User: How can an antibody grip a surface where exposed aromatic rings sit among acidic side chains? The target is a pyridoxamine 5'-phosphate oxidase family protein from Mycobacteriaceae.

Target: MTTFDSDPILELTEYEAWAKLASVTLGRLATSVAGQPEIFPVNFVVQRHTIVLRTAEGTKLLSALINQCVAFEADDHDVYEGWSVIVKGQARVLDDATDIAEAERAQVMPWIPTVKRRFLRITPSAISGRRFRFGGEPDDWSDPS

Starting Fv: VH: QVQLQESGPGLVKPSETLSLTCTVSGFSNRNPIFHWVRQAPGKGLEWLGVIWGVDDTSYNTPFTSRLTISVDTSKNQFSLKLSSVTAADTAVYYCARLDLRENIHWGQGTLVTVSS VL: EIVLTQSPDFQSVTPKEKVTITCRASQSVSSLLHWYQQKPDQSPKLLIKHARYLQSGIPSRFSGSGSGTDFTLTINSLEAEDAATYYCQQVKRLQPTFGQGTKLEIK

Folding the sequences together gives this model.
């Protein structure tokens, strides 16, 4: 019988999902322009239950944000367990000095030291996640040996 | 075992600030999540707000202008301040800790009466 | 805000009866709903996590079911000690909410 602690797949609460996102720095941003999806690996930080990331001007990512609706995903695992979190929401480029100052405090680590001044913030409309517990092989395997 | 104990004055005058402290023992400080919940006499449970970490708070909408939740990590305490109280704020106030495995530990509750 | 509505508000019950309490959410909470028992002058006690997982130390006569917006707590063969008020709580959102409560009394 599966109990809460033994269930191989459990849904995360929003608290758990945000805590898991805060534990990693690499994620994937999915965009759509005229139904064409794009996926961008991004470095990010969680700030006040939003996703903050840095990008350079003129990038393909900035061009893909015309409709501003995005999905964001991050995950991690070890040999025993893993998790995946999806955030859906709207991305905006931060232009106001107050917004930029707040985003600077998130300390998003740039992949390349030349990426300087453009911040994106994803305001979530939904967050969901799951955790997985990895197990051993079933005992009733047939062995052809 | 996590243990929580609420403390504060049992009587508060109308228009003043209700101030409560919850002292917590036996917990790891990784990602603590602390809630305040109250229960008026004969009524149901009412969630007031939460703090996680040091300063990430969220308040129930009717209380956003009057409620402050804070934590003092050096004393393992977290606090509630509710300003401009009326008789409608008379209740048993509970603190509760939620861990990231959804185990919840409630305090014993403390009755606060708002009366002249 | 997700509003939880319990039914009934109050029920007078006989020992050994099967008792059913419902909780309806104003929008989906998937399976992220908890059930609590509260006896007079006591803190709430968690009975069930995630709609259906019975907590350690809770008698097996308690069970829960449901997902989405409709949830049920069942007490098979009620005991006198089960006279209490029962609350559902959604934990899907950062702002958890409680149902208004269902009070069970023994006839």
């Amino acid at each position: 019988m599966t109990t809460f602690d033994s269930d191989p797949i459990l849904e995360l609460t929003e608290y758990e999902a945000w805590a898991k996102l805060a534990s990693v720095t690499l994620g994937r941003l999915a965009t759509s322009v005229a139904g064409q999806p794009e996926i961008f690996p991004v470095n990010f930080v969680v700030q006040r239950h939003t996703i903050v990331l840095r990008t350079a001007e003129g990038t393909k990512l900035l061009s893909a944000l015309i409709n501003q609706c995005v999905a964001f995903e991050a995950d991690d695992h070890d040999v025993y367990e893993g998790w995946s979190v999806i955030v859906k929401g709207q991305a905006r480029v931060l232009d106001d000095a107050t917004d930029i100052a707040e985003a600077e405090r998130a300390q998003v680590m740039p992949w390349i030291p030349t990426v300087k001044r453009r911040f994106l913030r994803i305001t979530p409309s939904a967050i969901s996640g799951r955790r997985f517990r990895f197990g051993g092989e079933p005992d009733d395997w047939s062995d052809p040996s | 075992q996590v243990q929580l104990q609420e403390s504060g004055p049992g009587l508060v005058k109308p228009s003043e600030t209700l101030s409560l402290t919850c002292t917590v023992s036996g917990f790891s400080n990784r990602n603590p999540i602390f809630h305040w919940v109250r229960q008026a006499p004969g009524k149901g449970l009412e969630w007031l707000g939460v703090i996680w970490g040091v300063d990430d708070t969220s308040y129930n909408t009717p209380f956003t202008s009057r409620l402050t939740i804070s934590v003092d990590t050096s004393k393992n305490q977290f606090s509630l301040k509710l300003s401009s109280v009326t008789a409608a704020d008379t209740a048993v106030y509970y603190c509760a800790r939620l861990d990231l495995r959804e185990n919840i530990h409630w305090g014993q509750g403390t009755l606060v009466t708002v009366s002249s | 805000e997700i509003v939880l509505t319990q039914s009934p508000d109050f029920q007078s019950v006989t020992p050994k009866e099967k008792v059913t309490i419902t909780c309806r959410a104003s929008q989906s909470v998937s399976s992220l709903l908890h059930w609590y028992q509260q006896k007079p002058d006591q803190s709430p006690k968690l009975l069930i996590k995630h709609a259906r997982y019975l907590q350690s130390g809770i008698p097996s006569r308690f069970s829960g079911s449901g997902s989405g917006t409709d949830f049920t707590l069942t007490i098979n063969s009620l005991e006198a000690e089960d006279a209490a008020t029962y609350y559902c709580q959604q934990v899907k959102r950062l702002q958890p909410t409680f149902g208004q409560g269902t009070k069970l009394e023994i006839k």

Model: It needs to cover the rings while leaving the charges water or polar partners. All structures and binding effects here come from computation, not measurement. Numbering runs sequentially along each chain, and the starting Fv is the current lead until a variant beats it.

User: Is binding better after VL Y53R, or not?

Model: It's predicted to be far worse. The tyrosine rests against target T3, F4, D7 and L10 and hydrogen-bonds to D7. Arginine could pair with D7 but probably cannot replace the ring's packing. The variant has no reliable pose, so its contacts are unknown.

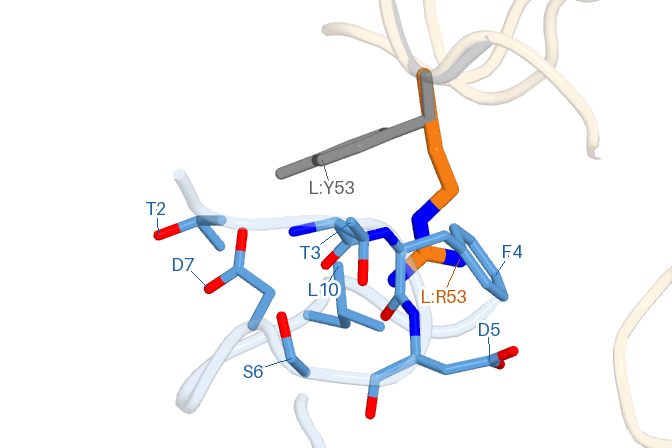
VL Y53R overlaid on the earlier pose near target F4 and D7, with the old side chain gray, the new orange and target residues blue. These views use one predicted model apiece and draw its polar contacts as dashes; the discussion ignores those that don't recur across predictions.

User: Is the variant with VL L32K, H50R, K92Y and L94R a weaker or stronger partner?

Model: Much weaker, the prediction suggests. In the current lead, VL L32 touches target E11 and T13, VL H50 meets target F4, and the VL 92 and 94 backbones hydrogen-bond to target E14. No dependable pose emerges; added positive charge may be a poor substitute for fit.

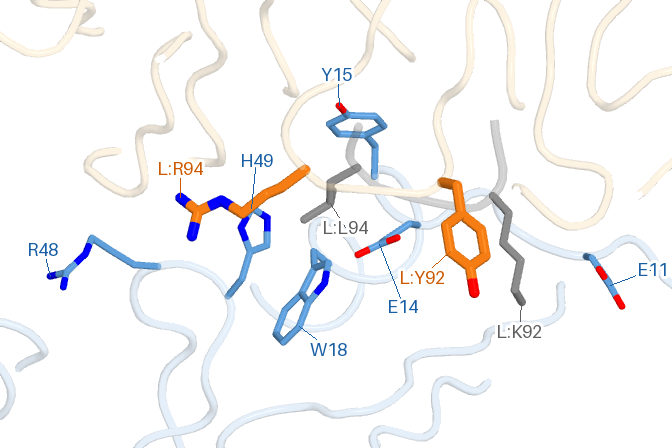
VL L94R and K92Y near target E14, Y15 and W18.

User: Weaker or stronger: VH L100S and E102D with VL Y53S and P96L?

Model: Far weaker, as modelled, and without a settled pose. The serines remove bulk that covers target A19 (from VH L100) and F4 (from VL Y53), a plausible cost, though no change is isolated.

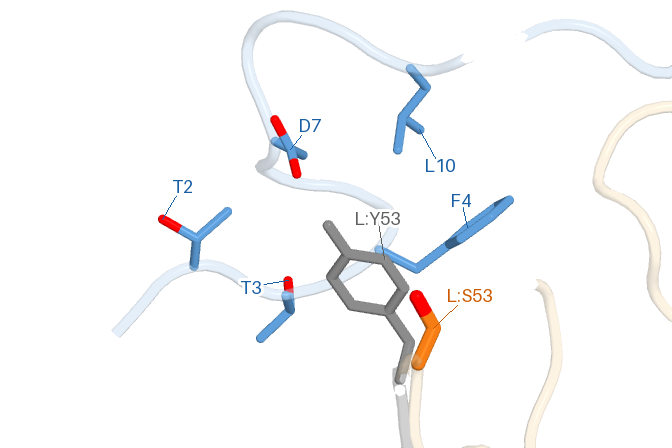
VL Y53S overlaid on the earlier pose near target F4 and D7.

User: Against the current lead, does VH E102A with VL Y53T improve binding?

Model: No, predicted binding declines sharply. Alanine removes a negative charge beside target E16, but losing the ring over target F4 may outweigh any relief. The new contacts are uncertain.

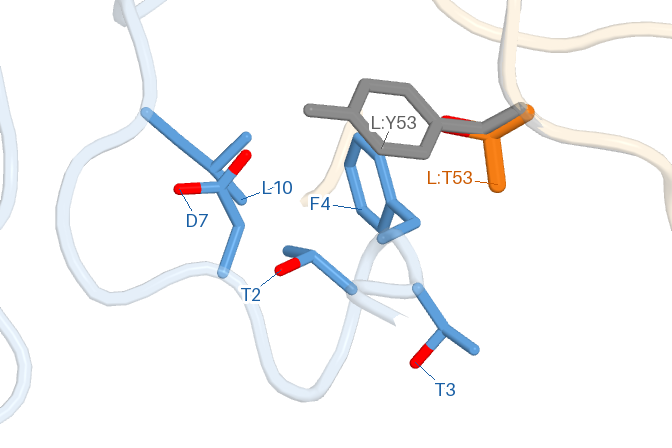
VL Y53T overlaid on the earlier pose near target F4 and L10.

User: Is binding better after VL S30H, L32N, Y53Q and L94I?

Model: No, it's computed to be much worse. The changes replace a serine hydrogen-bonded to target E11, the tyrosine over target F4, and leucines against target T13 and Y15. With no trustworthy pose, their effects remain entangled.

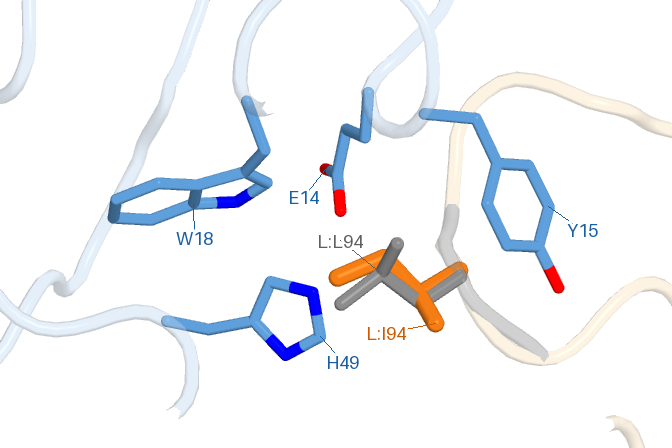
VL L94I overlaid on the earlier pose near target E14 and Y15.

User: Does VH I33W with VL H50Y and R93H make a weaker or stronger partner?

Model: Weaker, by prediction, with its placement unresolved. Larger rings may crowd target Y15 and F4, which VH I33 and VL H50 respectively touch. Histidine also probably forfeits the salt bridge from VL R93 to target E14.

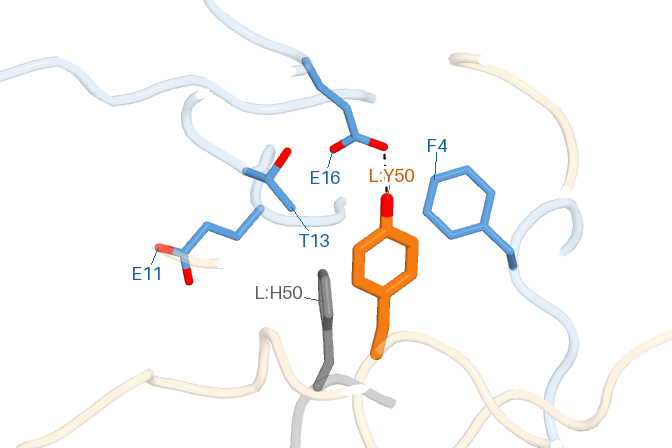
VL H50Y near target F4.

User: Weaker or stronger: VH D56I and E102N with VL L32F and R93I?

Model: Far weaker in the prediction. VL I93 cannot pair with target E14 as arginine does, and phenylalanine may fit poorly against target E11 and T13. No clear pose confirms either explanation.

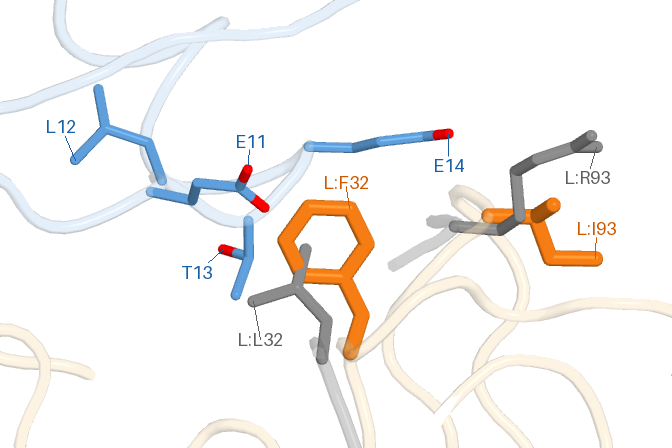
VL L32F and R93I near target E11, T13 and E14.

User: Does VL S30Y with Y53W improve on the current lead?

Model: No, modelled binding falls steeply, leaving no credible pose. The original hydroxyl-bearing residues hydrogen-bond to target E11 and D7, and bulkier replacements may disrupt that geometry. Keeping VL 53 aromatic is not enough in this pair.

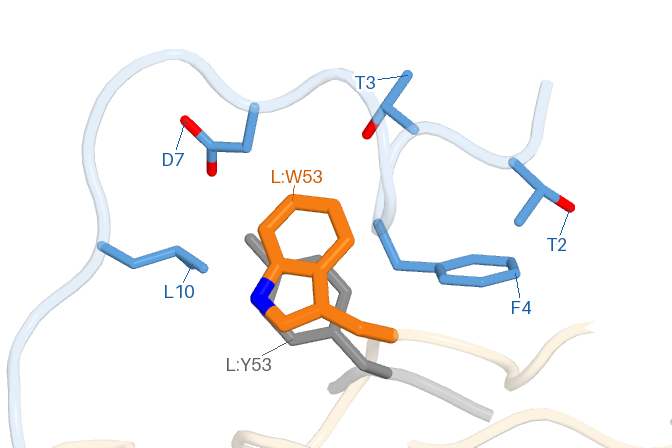
VL Y53W near target F4 and D7.

User: Is binding better after VH I33L, L98V and E102D with VL L32Y, or not?

Model: It's expected to be far worse. VH I33 and L98 border target Y15, while VL L32 lies against target E11 and T13. Altered branching and an added ring could spoil that fit, but the new arrangement is undetermined.

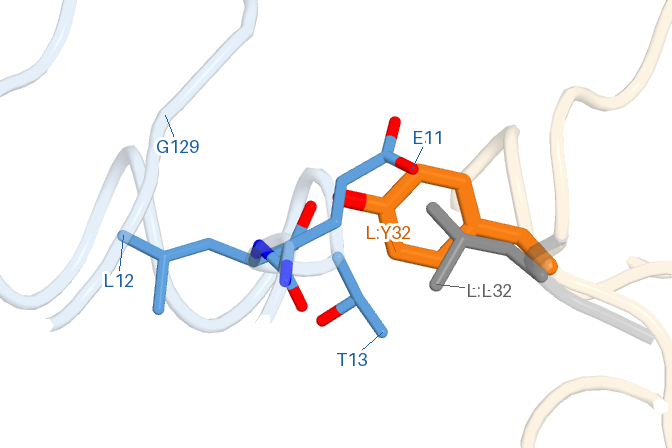
VL L32Y overlaid on the earlier pose near target E11 and T13.

User: Is the VH R30S variant a weaker or stronger partner?

Model: Stronger, the prediction indicates, and it becomes the current lead. Neither residue at this CDR-H1 position keeps a steady hold on the target, so contacts don't explain the gain.

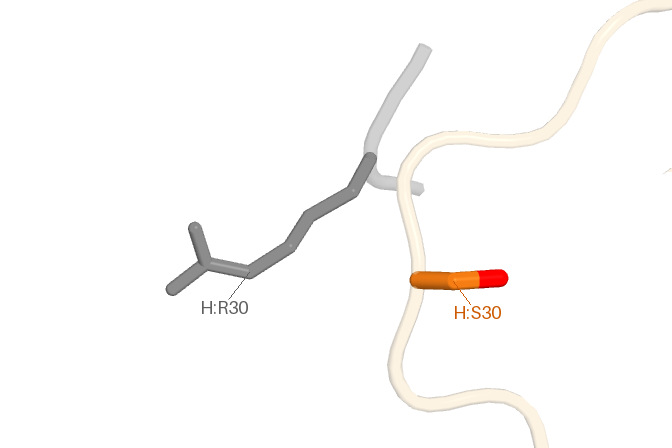
VH R30S, with no target residue close enough to draw.

User: Weaker or stronger: the binder with VH D99M?

Model: Much weaker, as computed, with no reliable pose. The aspartate has no lasting target contact, so the cause is unclear; it may support the shape of CDR-H3.

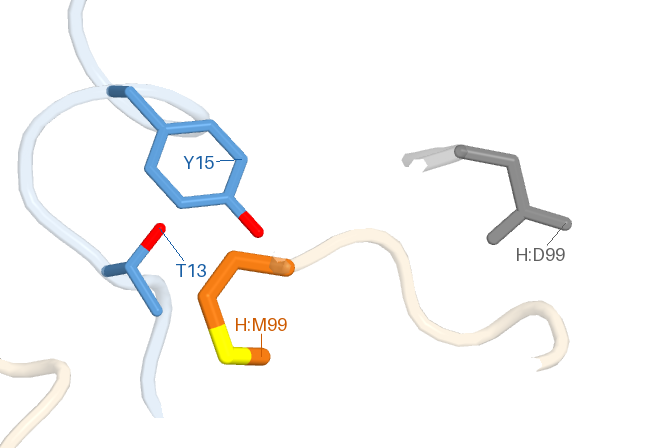
VH D99M overlaid on the earlier pose near target T13 and Y15.

User: Compared with the current lead, does VH D56H with VL V91H improve binding?

Model: No, predicted binding drops greatly. VH D56 only grazes target H49, whereas VL V91 sits against target T13, where histidine may be too large or polar. The pose is uncertain, and either change could be responsible.

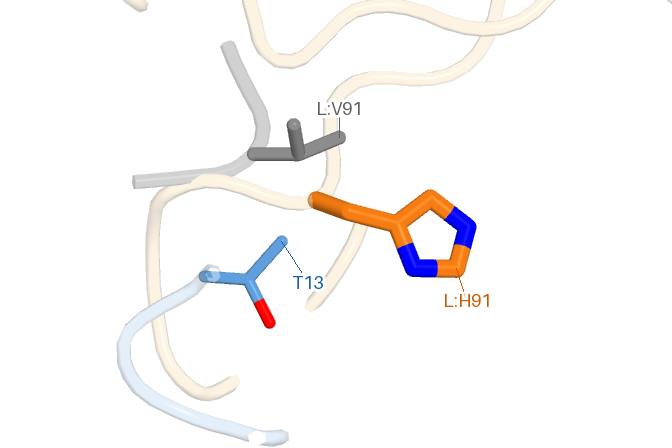
VL V91H near target T13.

User: Is binding better after VH W52I, D56E and L100E?

Model: Better, yes, by prediction, and all three carry forward. In CDR-H2, VH W52 touches target A19, while isoleucine meets both Y15 and A19. VH E56, longer than the aspartate that skims target H49, lies along target V46, Q47 and R48 and hydrogen-bonds to the backbone of R48 and H49.

VH E100 gives up leucine's packing on target A19 and just brushes R131, while VH I33 gains contact with target E16 and A19. The extra reach at VH 56 plausibly helps, but its share is not isolated.

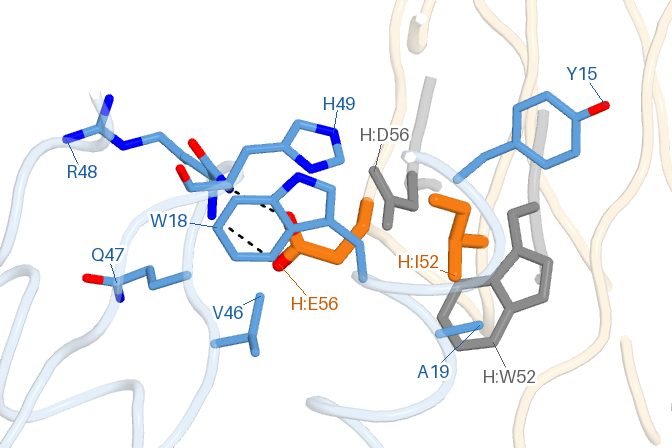
VH W52I and D56E near target Y15, A19, R48 and H49.

User: Is the variant with VH L98D and I104V plus VL L94I and Q95P a weaker or stronger partner?

Model: Stronger, as modelled, making it the current lead. VH L98 rests against target Y15 and E16; aspartate keeps the Y15 contact and adds a hydrogen bond to it, despite E16's nearby negative charge. VL I94 retains target E14 and Y15 but loses W18 and H49. VH 104 and VL 95 make no steady target contact before or after.

Elsewhere, VH S58 gains a hydrogen bond to target H49, VH E100 forms a salt bridge with target K20, and VH E102 leaves target F4 and E16. The new polar pairings may together explain the gain.

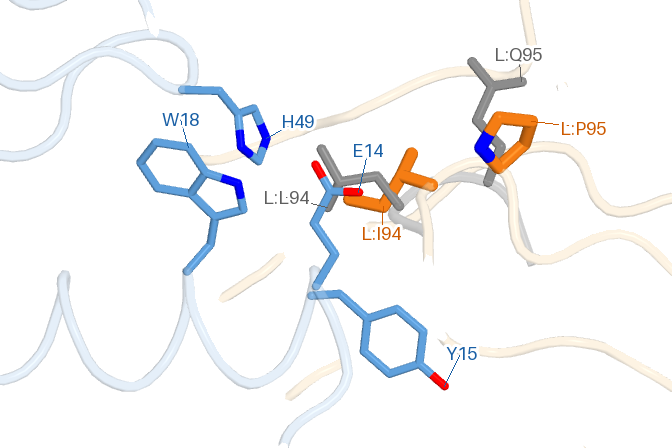
VL L94I and Q95P near target E14 and Y15.

User: Weaker or stronger: the binder with VH G53S and E102A?

Model: Stronger in the prediction, so both are kept. Neither old residue holds steady contact in the preceding lead. Now VH S53 lightly touches target A22, VH A102 nestles against target F4, and VH I52 picks up target W18. A small neutral side chain may suit a ring near acidic residues, although the serine could also contribute. The earlier loss with VH E102A comes alongside VL Y53T and on a different background.

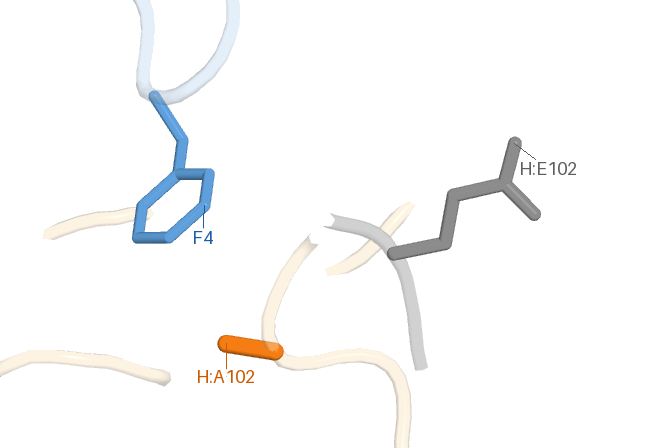
VH E102A near target F4, with the old binder overlaid on the new pose.

User: Which design is best overall?

Model: That variant, predicted to bind far better than the start. It carries VH R30S, W52I, G53S, D56E, L98D, L100E, E102A and I104V, with VL L94I and Q95P.

Its sequence: VH: QVQLQESGPGLVKPSETLSLTCTVSGFSNSNPIFHWVRQAPGKGLEWLGVIISVDETSYNTPFTSRLTISVDTSKNQFSLKLSSVTAADTAVYYCARDDERANVHWGQGTLVTVSS VL: EIVLTQSPDFQSVTPKEKVTITCRASQSVSSLLHWYQQKPDQSPKLLIKHARYLQSGIPSRFSGSGSGTDFTLTINSLEAEDAATYYCQQVKRIPPTFGQGTKLEIK

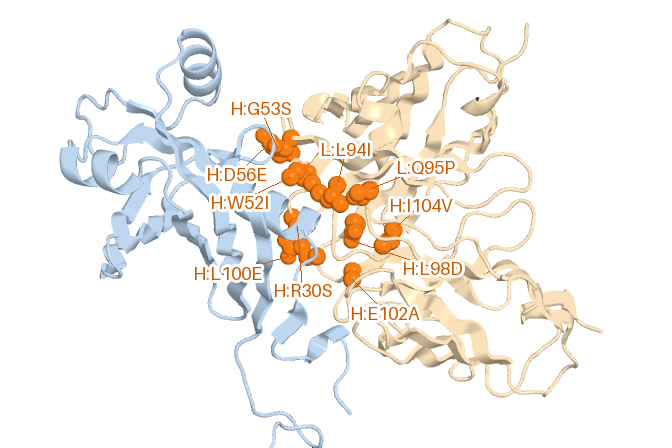
The final complex, with the target pale blue, the binder pale orange and changed side chains as orange spheres.

User: What does this target want from a binder?

Model: The predictions favor compact nonpolar side chains around the target helix bearing Y15, W18 and A19: VH I33 and I52, with VL V91, I94 and P96. Target F4 is covered by VL Y53 and H50 and the small VH A102, while VL L32 fits against target E11 and T13.

They also favor well-placed polar groups: VH E56 reaching the target backbone at R48 and H49, VH D98 hydrogen-bonding to target Y15, VH E100 pairing with target K20, and VL R52 and K92 pairing with target D7 and E11.

They argue against arginine at VL 53 and methionine at VH 99. Every variant replacing VL Y53, L32, H50 or R93 fares worse, so those are best preserved, though most of that evidence comes from combined changes.